Our target is coenzyme PQQ synthesis protein D, or PqqD, from Actinomycetes; the sequence here may be one domain of it. The site is a mostly helical surface, rich in aspartate and glutamate, with a few hydrophobic side chains among them.

Here is the target: MERVEAELLTDGGNNAVVRLPGRRFFGLLIQGDSLSILRSDFAEVVEAFDQGDAAGARETAGLLLADLDALLMRYSTALDAHDIPRPY

And here is our starting minibinder, 92 residues long: SPYVDMLLVPGLTPAQRSGRIDRLLRRIGRRIAQQQRNLGDQNRAQIRAATDFYIRLLQEAERRAGGYMSPEQREINRELLRAAQEVRRRLQ

The two are predicted to dock like this:
């Protein structure tokens, strides 16, 4: 286990915007349980297709896309607050 | 809310509507369980905001789509609502 110092643009809560030592760009922290939830959300898109509900699958995928957009908004808002240009 | 709106689309078969209800309740359940695990973290504002959202969402689902829910689905909705309210209480 290695201990490192990192630059934090947000509080230390979920989805913190952080830059690890030696890295050029800030990242968004995604805890393992949040990653598991993301996988489960996507699995339900597949489930809806498998159950013959393509329109429901599309709506569920749209909700997932909205979740990703919210994460990008959190990231971009943190960068903007510190006058850091977006890497994309 | 678009989450509840998709339960109320005209022309859904009963099986399709029930499946959408099940998936919504599971989606909310995973997120409430996440908030429960995160109690004690320094992210209390984030937990409160998410929990308040899920309380409102569960209340909207009961009000607007409760007539389409099976007794089991309604009980799950109520159980999730109680769990979310307990999270909020523990943040106070």
């Amino acid at each position: 286990m290695e201990r490192v110092e990192a630059e934090l643009l947000t509080d230390g809560g979920n989805n913190a915007v952080v830059r690890l030592p030696g890295r050029r760009f800030f990242g968004l922290l995604i805890q393992g349980d949040s990653l598991s939830i993301l996988r489960s959300d996507f699995a339900e898109v597949v489930e809806a297709f498998d159950q013959g509900d393509a329109a429901g699958a599309r709506e569920t995928a749209g909700l997932l896309l909205a979740d990703l957009d919210a994460l990008l908004m959190r990231y971009s808002t943190a960068l903007d607050a510190h006058d850091i240009p977006r890497p994309y | 809310s678009p989450y509840v709106d998709m339960l109320l689309v005209p022309g859904l078969t009963p099986a399709q509507r029930s499946g959408r209800i099940d998936r919504l309740l599971r989606r909310i359940g995973r997120r409430i369980a996440q908030q429960q695990r995160n109690l004690g973290d320094q992210n209390r504002a984030q937990i409160r905001a998410a929990t308040d959202f899920y309380i409102r969402l569960l209340q909207e689902a009961e009000r607007r789509a409760g007539g389409y829910m099976s007794p089991e689905q309604r009980e799950i909705n109520r159980e999730l609502l109680r769990a979310a309210q307990e999270v909020r209480r523990r943040l106070q």

The structures and the changes in binding all come from computer prediction, with nothing measured at the bench. Each step mutates the working design, the best binder so far, and is judged against it. Mutated residues always belong to the binder.

We begin with M6R and Q16E. In helix 1, M6 rests against the target's E59, and in helix 2, Q16 lies against its D53. Predicted binding is much weaker. R6 forms a salt bridge with E59, but E16 loses contact, and the binder's R20 switches from D53 to E59. Repulsion between E16 and D53 may contribute. We keep the starting design.

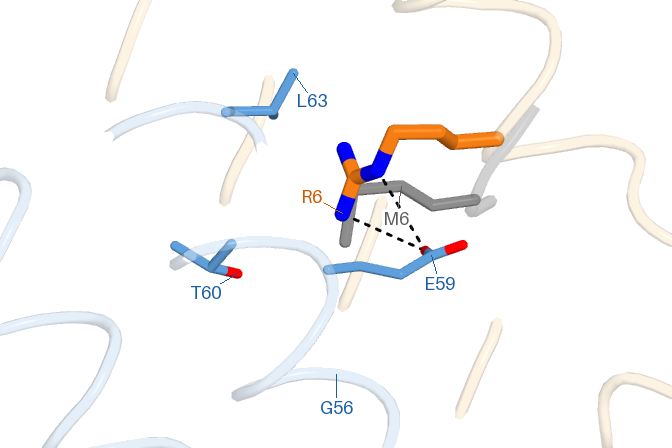
M6R beside the target's E59 and L63, with the old side chain gray, the new one orange and target residues blue. Throughout, dashed lines are the polar contacts of just the one model drawn; a bond that most other predictions lack is treated as absent in the text.

Next come A33P in helix 2 and R88K in helix 4, where neither original residue has a steady partner on the target. The score is essentially unchanged, so we leave both behind. The new residues also stay clear of the target, which may be why even a proline, usually awkward in a helix, is tolerated.

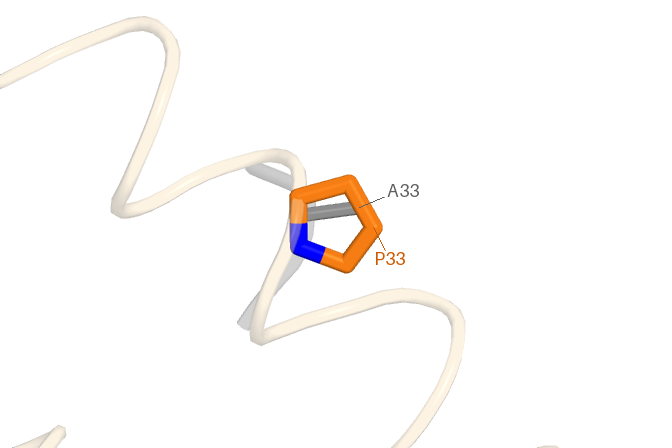
A33P, with no target residue near enough to draw.

Now take R20H and R26D, both in helix 2. R20 makes a salt bridge with the target's D53, and R26 with its E44 and E47. The modelled interaction gets far weaker, and the binder can no longer be placed with confidence. Removing positive charges while putting an aspartate opposite glutamates probably spoils the electrostatic match.

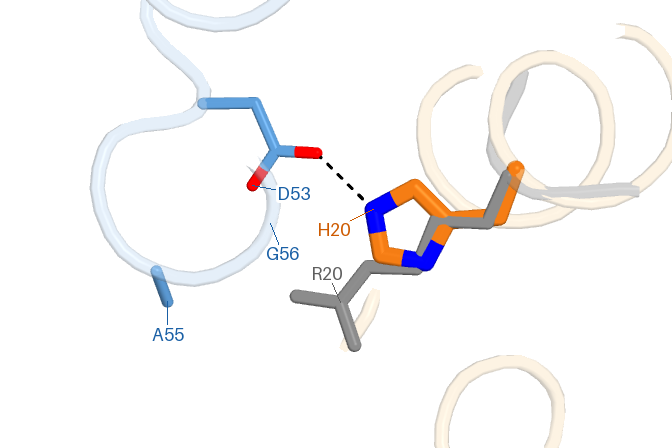
R20H near the target's D53, A55 and G56.

Step four changes those same salt-bridging arginines with R20K and R26N. This scores far below the working design. K20 pairs with the target's E59 instead of D53, and N26 only grazes its E44. A positive charge at position 20 is apparently not enough when position 26 becomes short and neutral.

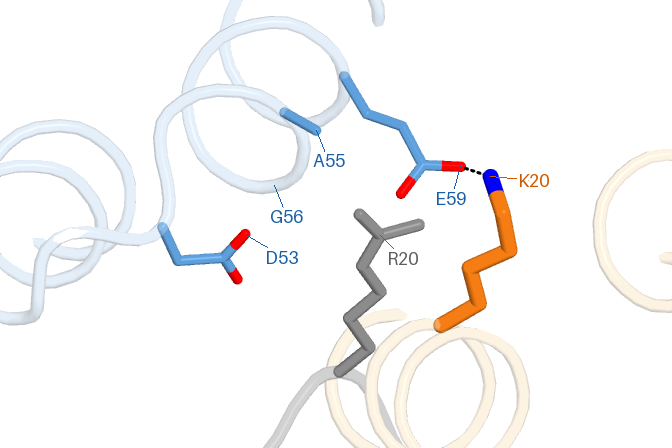
R20K with the target's D53 and E59.

Consider R30K with Q46L. In helix 2, R30 lies against the target's S40 and bridges its D41 and E44, while Q46, in helix 3, hydrogen-bonds to the backbone of the target's N14. The pair is computed to be strongly unfavorable. K30 keeps the salt bridges, but L46 loses contact, and the binder's R23 loses its bridge to the target's E47. Leucine's side chain cannot make that backbone hydrogen bond, which is a plausible cause, though we cannot separate the mutations.

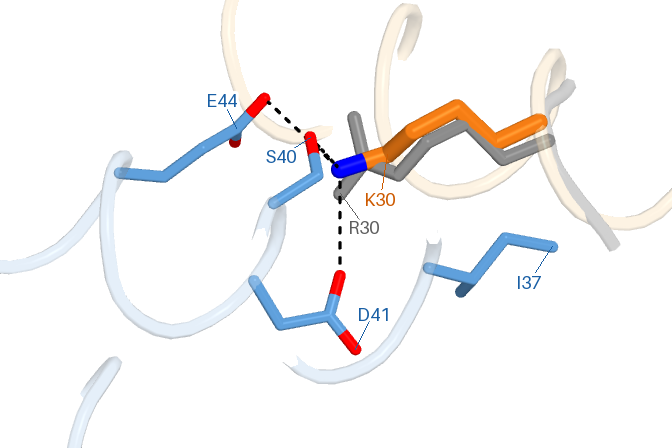
R30K among the target's I37, S40, D41 and E44.

Further along helix 2 we have Q34R and Q35A. Q34 hydrogen-bonds to the target's S34 and leans on its I37; Q35 has no lasting contact. Predicted binding is stronger, and both mutations enter the working design. R34 preserves the old contacts and also reaches the target's D33, which gains a hydrogen bond from the binder's N38. Arginine plausibly suits this spot, offering a long stem to the isoleucine and a positive, hydrogen-bonding tip near the aspartate.

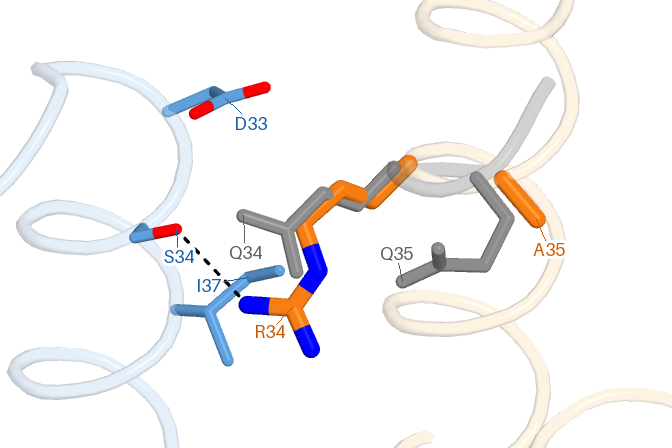
Q34R and Q35A with the target's D33, S34 and I37.

Step seven is Y3R with R23L. Y3, in helix 1, touches the target's L63. R23, in helix 2, nestles against the target's E44, E47 and A48, bridges E47 and D53, and hydrogen-bonds to Q51. The result is far inferior by the score, and no reliable binding arrangement emerges. Leucine cannot replace those polar interactions, and arginine is probably a poorer partner for L63, so either could be responsible.

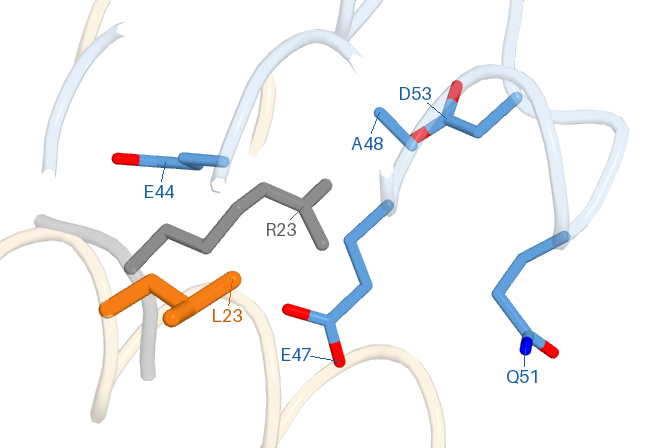
R23L amid the target's E44, E47, A48, Q51 and D53.

What about R26K and R30L? R26 pairs with the target's E44 and E47; R30 pairs with its D41 and E44 while lying over I37 and S40. The modelled interaction gets weaker. K26 holds only E44, and L30 merely brushes I37 and S40. The likely cost is lost charge pairing, since leucine is neutral and lysine spans neighboring acids less readily than arginine's broad tip.

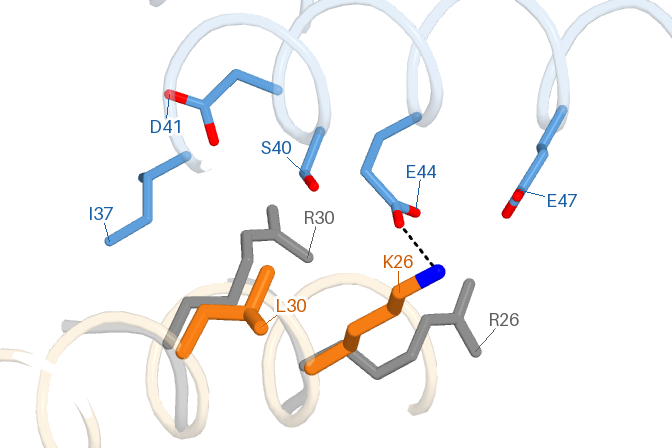
R30L and R26K opposite the target's I37, S40, D41, E44 and E47.

Then we have R26H and R31H. R26 again starts out bridging the target's E44 and E47, and R31, on the same helix, bridges its D41 and D67. Here predicted binding is far weaker. H26 has no steady contact, while H31 touches the target's I37 and hydrogen-bonds to D41 without a salt bridge. Histidine, shorter and mostly uncharged, seems a poor substitute among these acids.

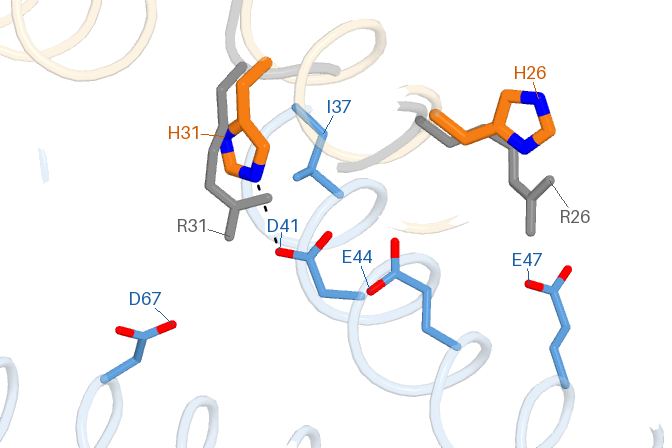
R31H and R26H with the target's I37, D41, E44, E47 and D67.

Step ten combines Q36F in helix 2 with Q42G in the following loop. Neither glutamine holds a steady target contact. The variant scores about level with the working design and is not kept. The replacements make no lasting contact either, so these side chains probably matter little to the interface.

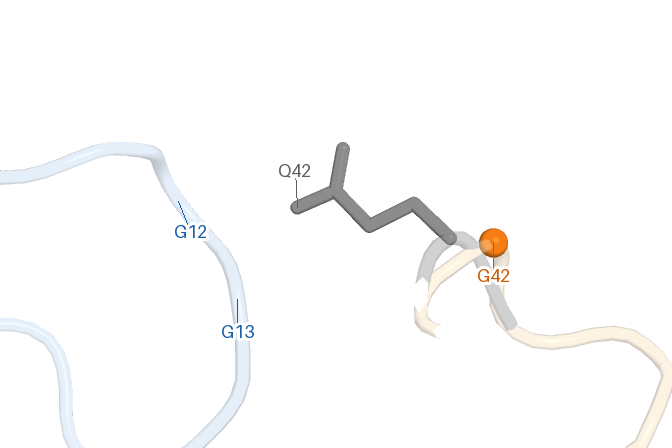
Q42G near the target's G12 and G13.

Now for R27Y and R30P, in the middle of helix 2. R27 bridges the target's D41 and D67, and R30 its D41 and E44. This is computed to be highly unfavorable. Y27 still touches D41 and hydrogen-bonds to D67, but P30 retains only contact with the target's I37. Losing the salt bridges at both positions probably hurts, and proline may also distort the helix here.

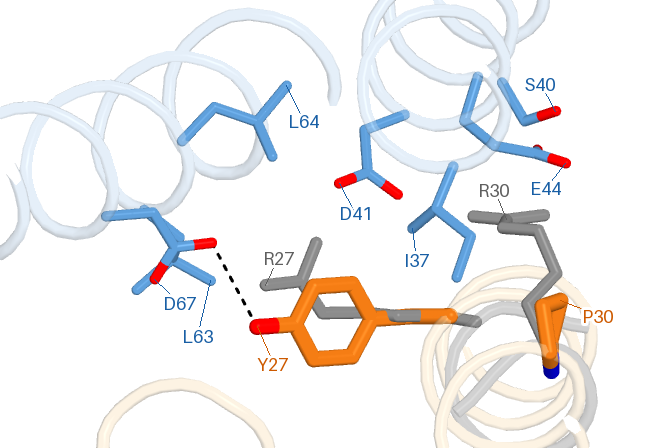
R30P and R27Y facing the target's I37, D41, E44 and D67.

In helix 1, we turn to P2K and Y3F. P2 has no regular partner, and Y3 sits against the target's L63. The variant is superior by the score and becomes our working design. F3 stays on L63, while K2 lightly touches it and the target's E59. Phenylalanine may make a better hydrophobic partner, or lysine may add attraction to an acidic surface; the contacts don't settle which.

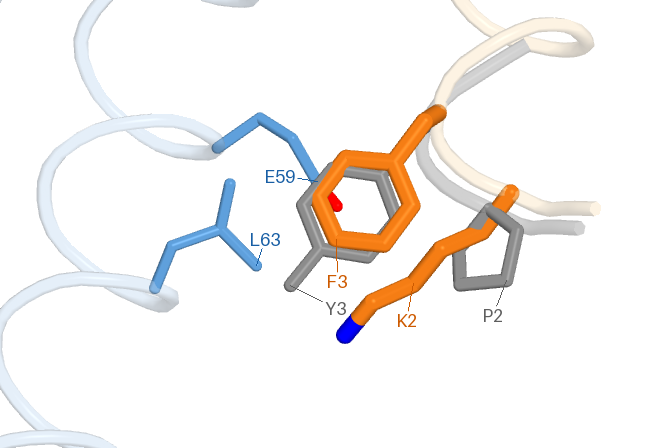
Y3F and P2K beside the target's E59 and L63.

Step thirteen pairs Q16E with R34Q. Q16 now hydrogen-bonds to the backbone of the target's G52, and R34 contacts its D33, S34 and I37. This scores below the working design. E16 gives up the backbone bond and sits close to the target's like-charged D53, while Q34 no longer reaches D33. Both changes could contribute, consistent with our earlier steps at these positions.

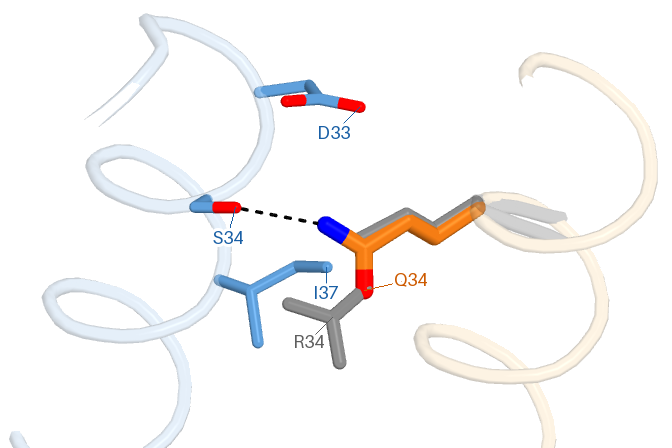
R34Q with the target's D33, S34 and I37.

Next are R34M and Q42N. R34 lies against the target's D33 and I37 and hydrogen-bonds to S34; Q42 just skims its D11, G12 and G13. Predicted binding comes out weaker. M34 keeps only I37, and N42 has no steady contact. Methionine appears to mimic arginine's stem without supplying its polar tip.

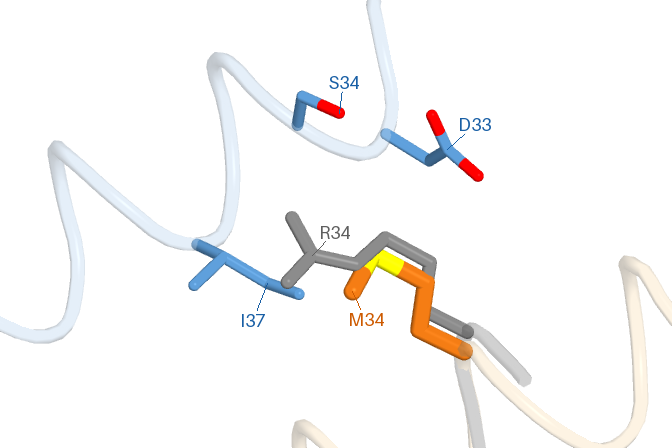
R34M beside the target's D33, S34 and I37.

With Q16F and R34F, we replace the glutamine bonded to the target's G52 and the arginine bonded to its S34. The modelled interaction becomes weaker. F16 rests on the target's G52 and D53, and F34 on its D33 and I37, but the hydrogen bonds are gone. Simply covering these polar patches seems insufficient.

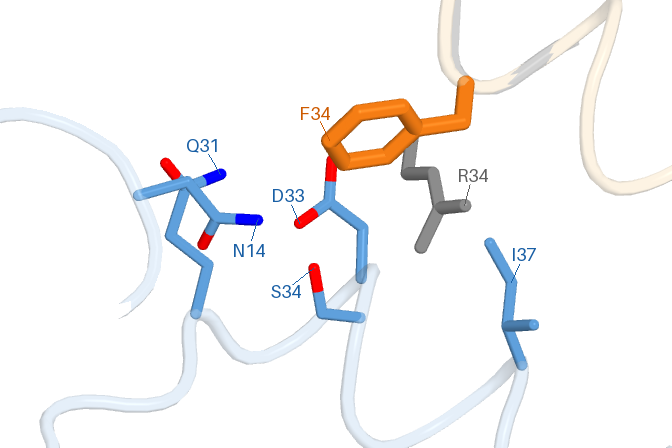
R34F among the target's N14, Q31, D33, S34 and I37.

Step sixteen brings K2L and R31K. K2, in helix 1, only brushes the target's E59 and L63, while R31, in helix 2, forms salt bridges with its D41 and D67. By the score, the variant is far inferior to the working design. L2 settles against E59, and K31 keeps both bridges, so the contacts don't explain a drop this large. Lysine may hold the two aspartates less firmly than arginine does, or the positive charge at position 2 may matter near E59.

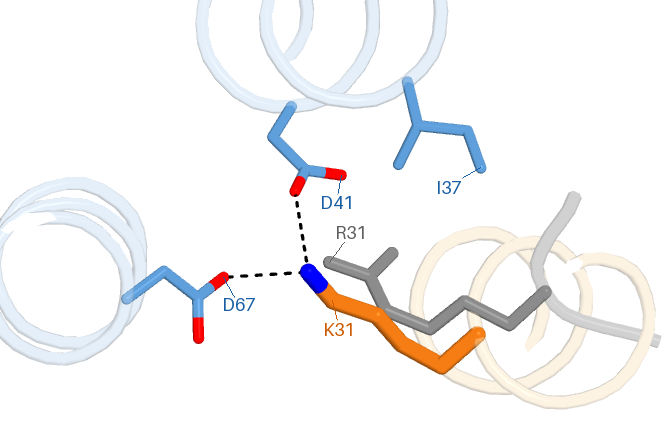
R31K with the target's I37, D41 and D67.

Now consider R37N and I47T. R37, in helix 2, forms a salt bridge with the target's D33; I47, in helix 3, has no steady target contact. This scores above the working design, and we keep both. Neither new residue makes a lasting contact, although the binder's Q16 now also touches the target's D53. With a salt bridge lost, the contacts don't really explain the gain.

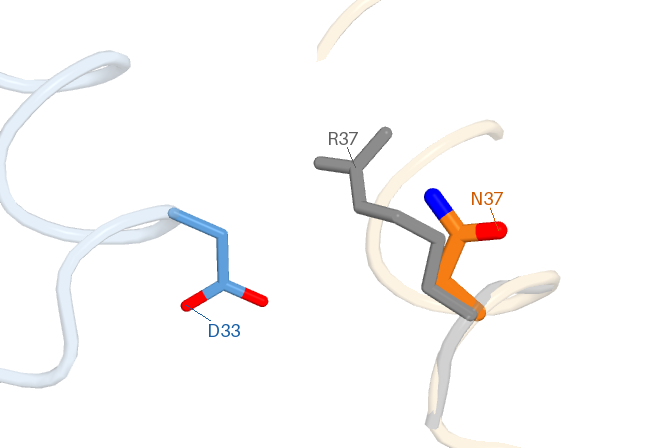
R37N near the target's D33.

That gives us the best design of the run, carrying P2K, Y3F, Q34R, Q35A, R37N and I47T. Its predicted binding is far stronger than the starting design's, and its interface is modelled with confidence.

Here is its sequence: SKFVDMLLVPGLTPAQRSGRIDRLLRRIGRRIARAQNNLGDQNRAQTRAATDFYIRLLQEAERRAGGYMSPEQREINRELLRAAQEVRRRLQ

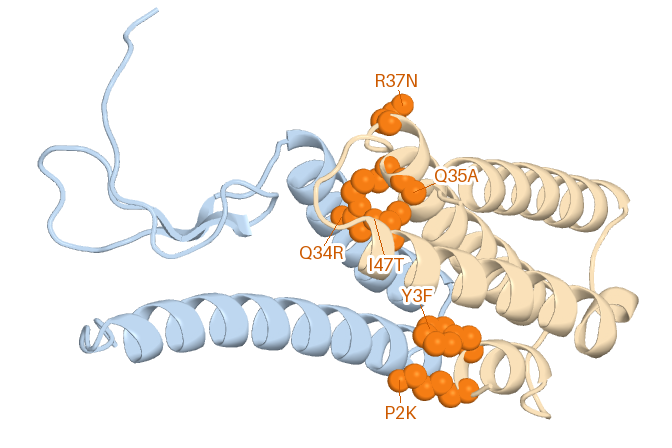
The final complex, with the target pale blue, the binder pale orange and side chains that differ from the start as orange spheres.

So what does this target want? The predictions favor a helix that lays arginines along its acidic face: the binder's R20 at the target's D53, R23 at E47 and D53, R26 at E44 and E47, R30 at D41 and E44, and R27 and R31 at D41 and D67. They also favor arginine at binder position 34, spanning the target's D33, S34 and I37. Around that core, the preferred design has an aromatic ring at position 3 on the target's L63, a methionine at 6 against its E59, and neutral hydrogen-bonding side chains at 16 and 38 for its G52 and D33.

The predictions argue against acidic residues at binder positions 16 and 26, and against trading the central arginines for neutral side chains. Even variants with lysine there score lower. Because the mutations came in pairs, these single-position lessons remain inferences. And not every salt bridge is needed: the best design does without the one at position 37.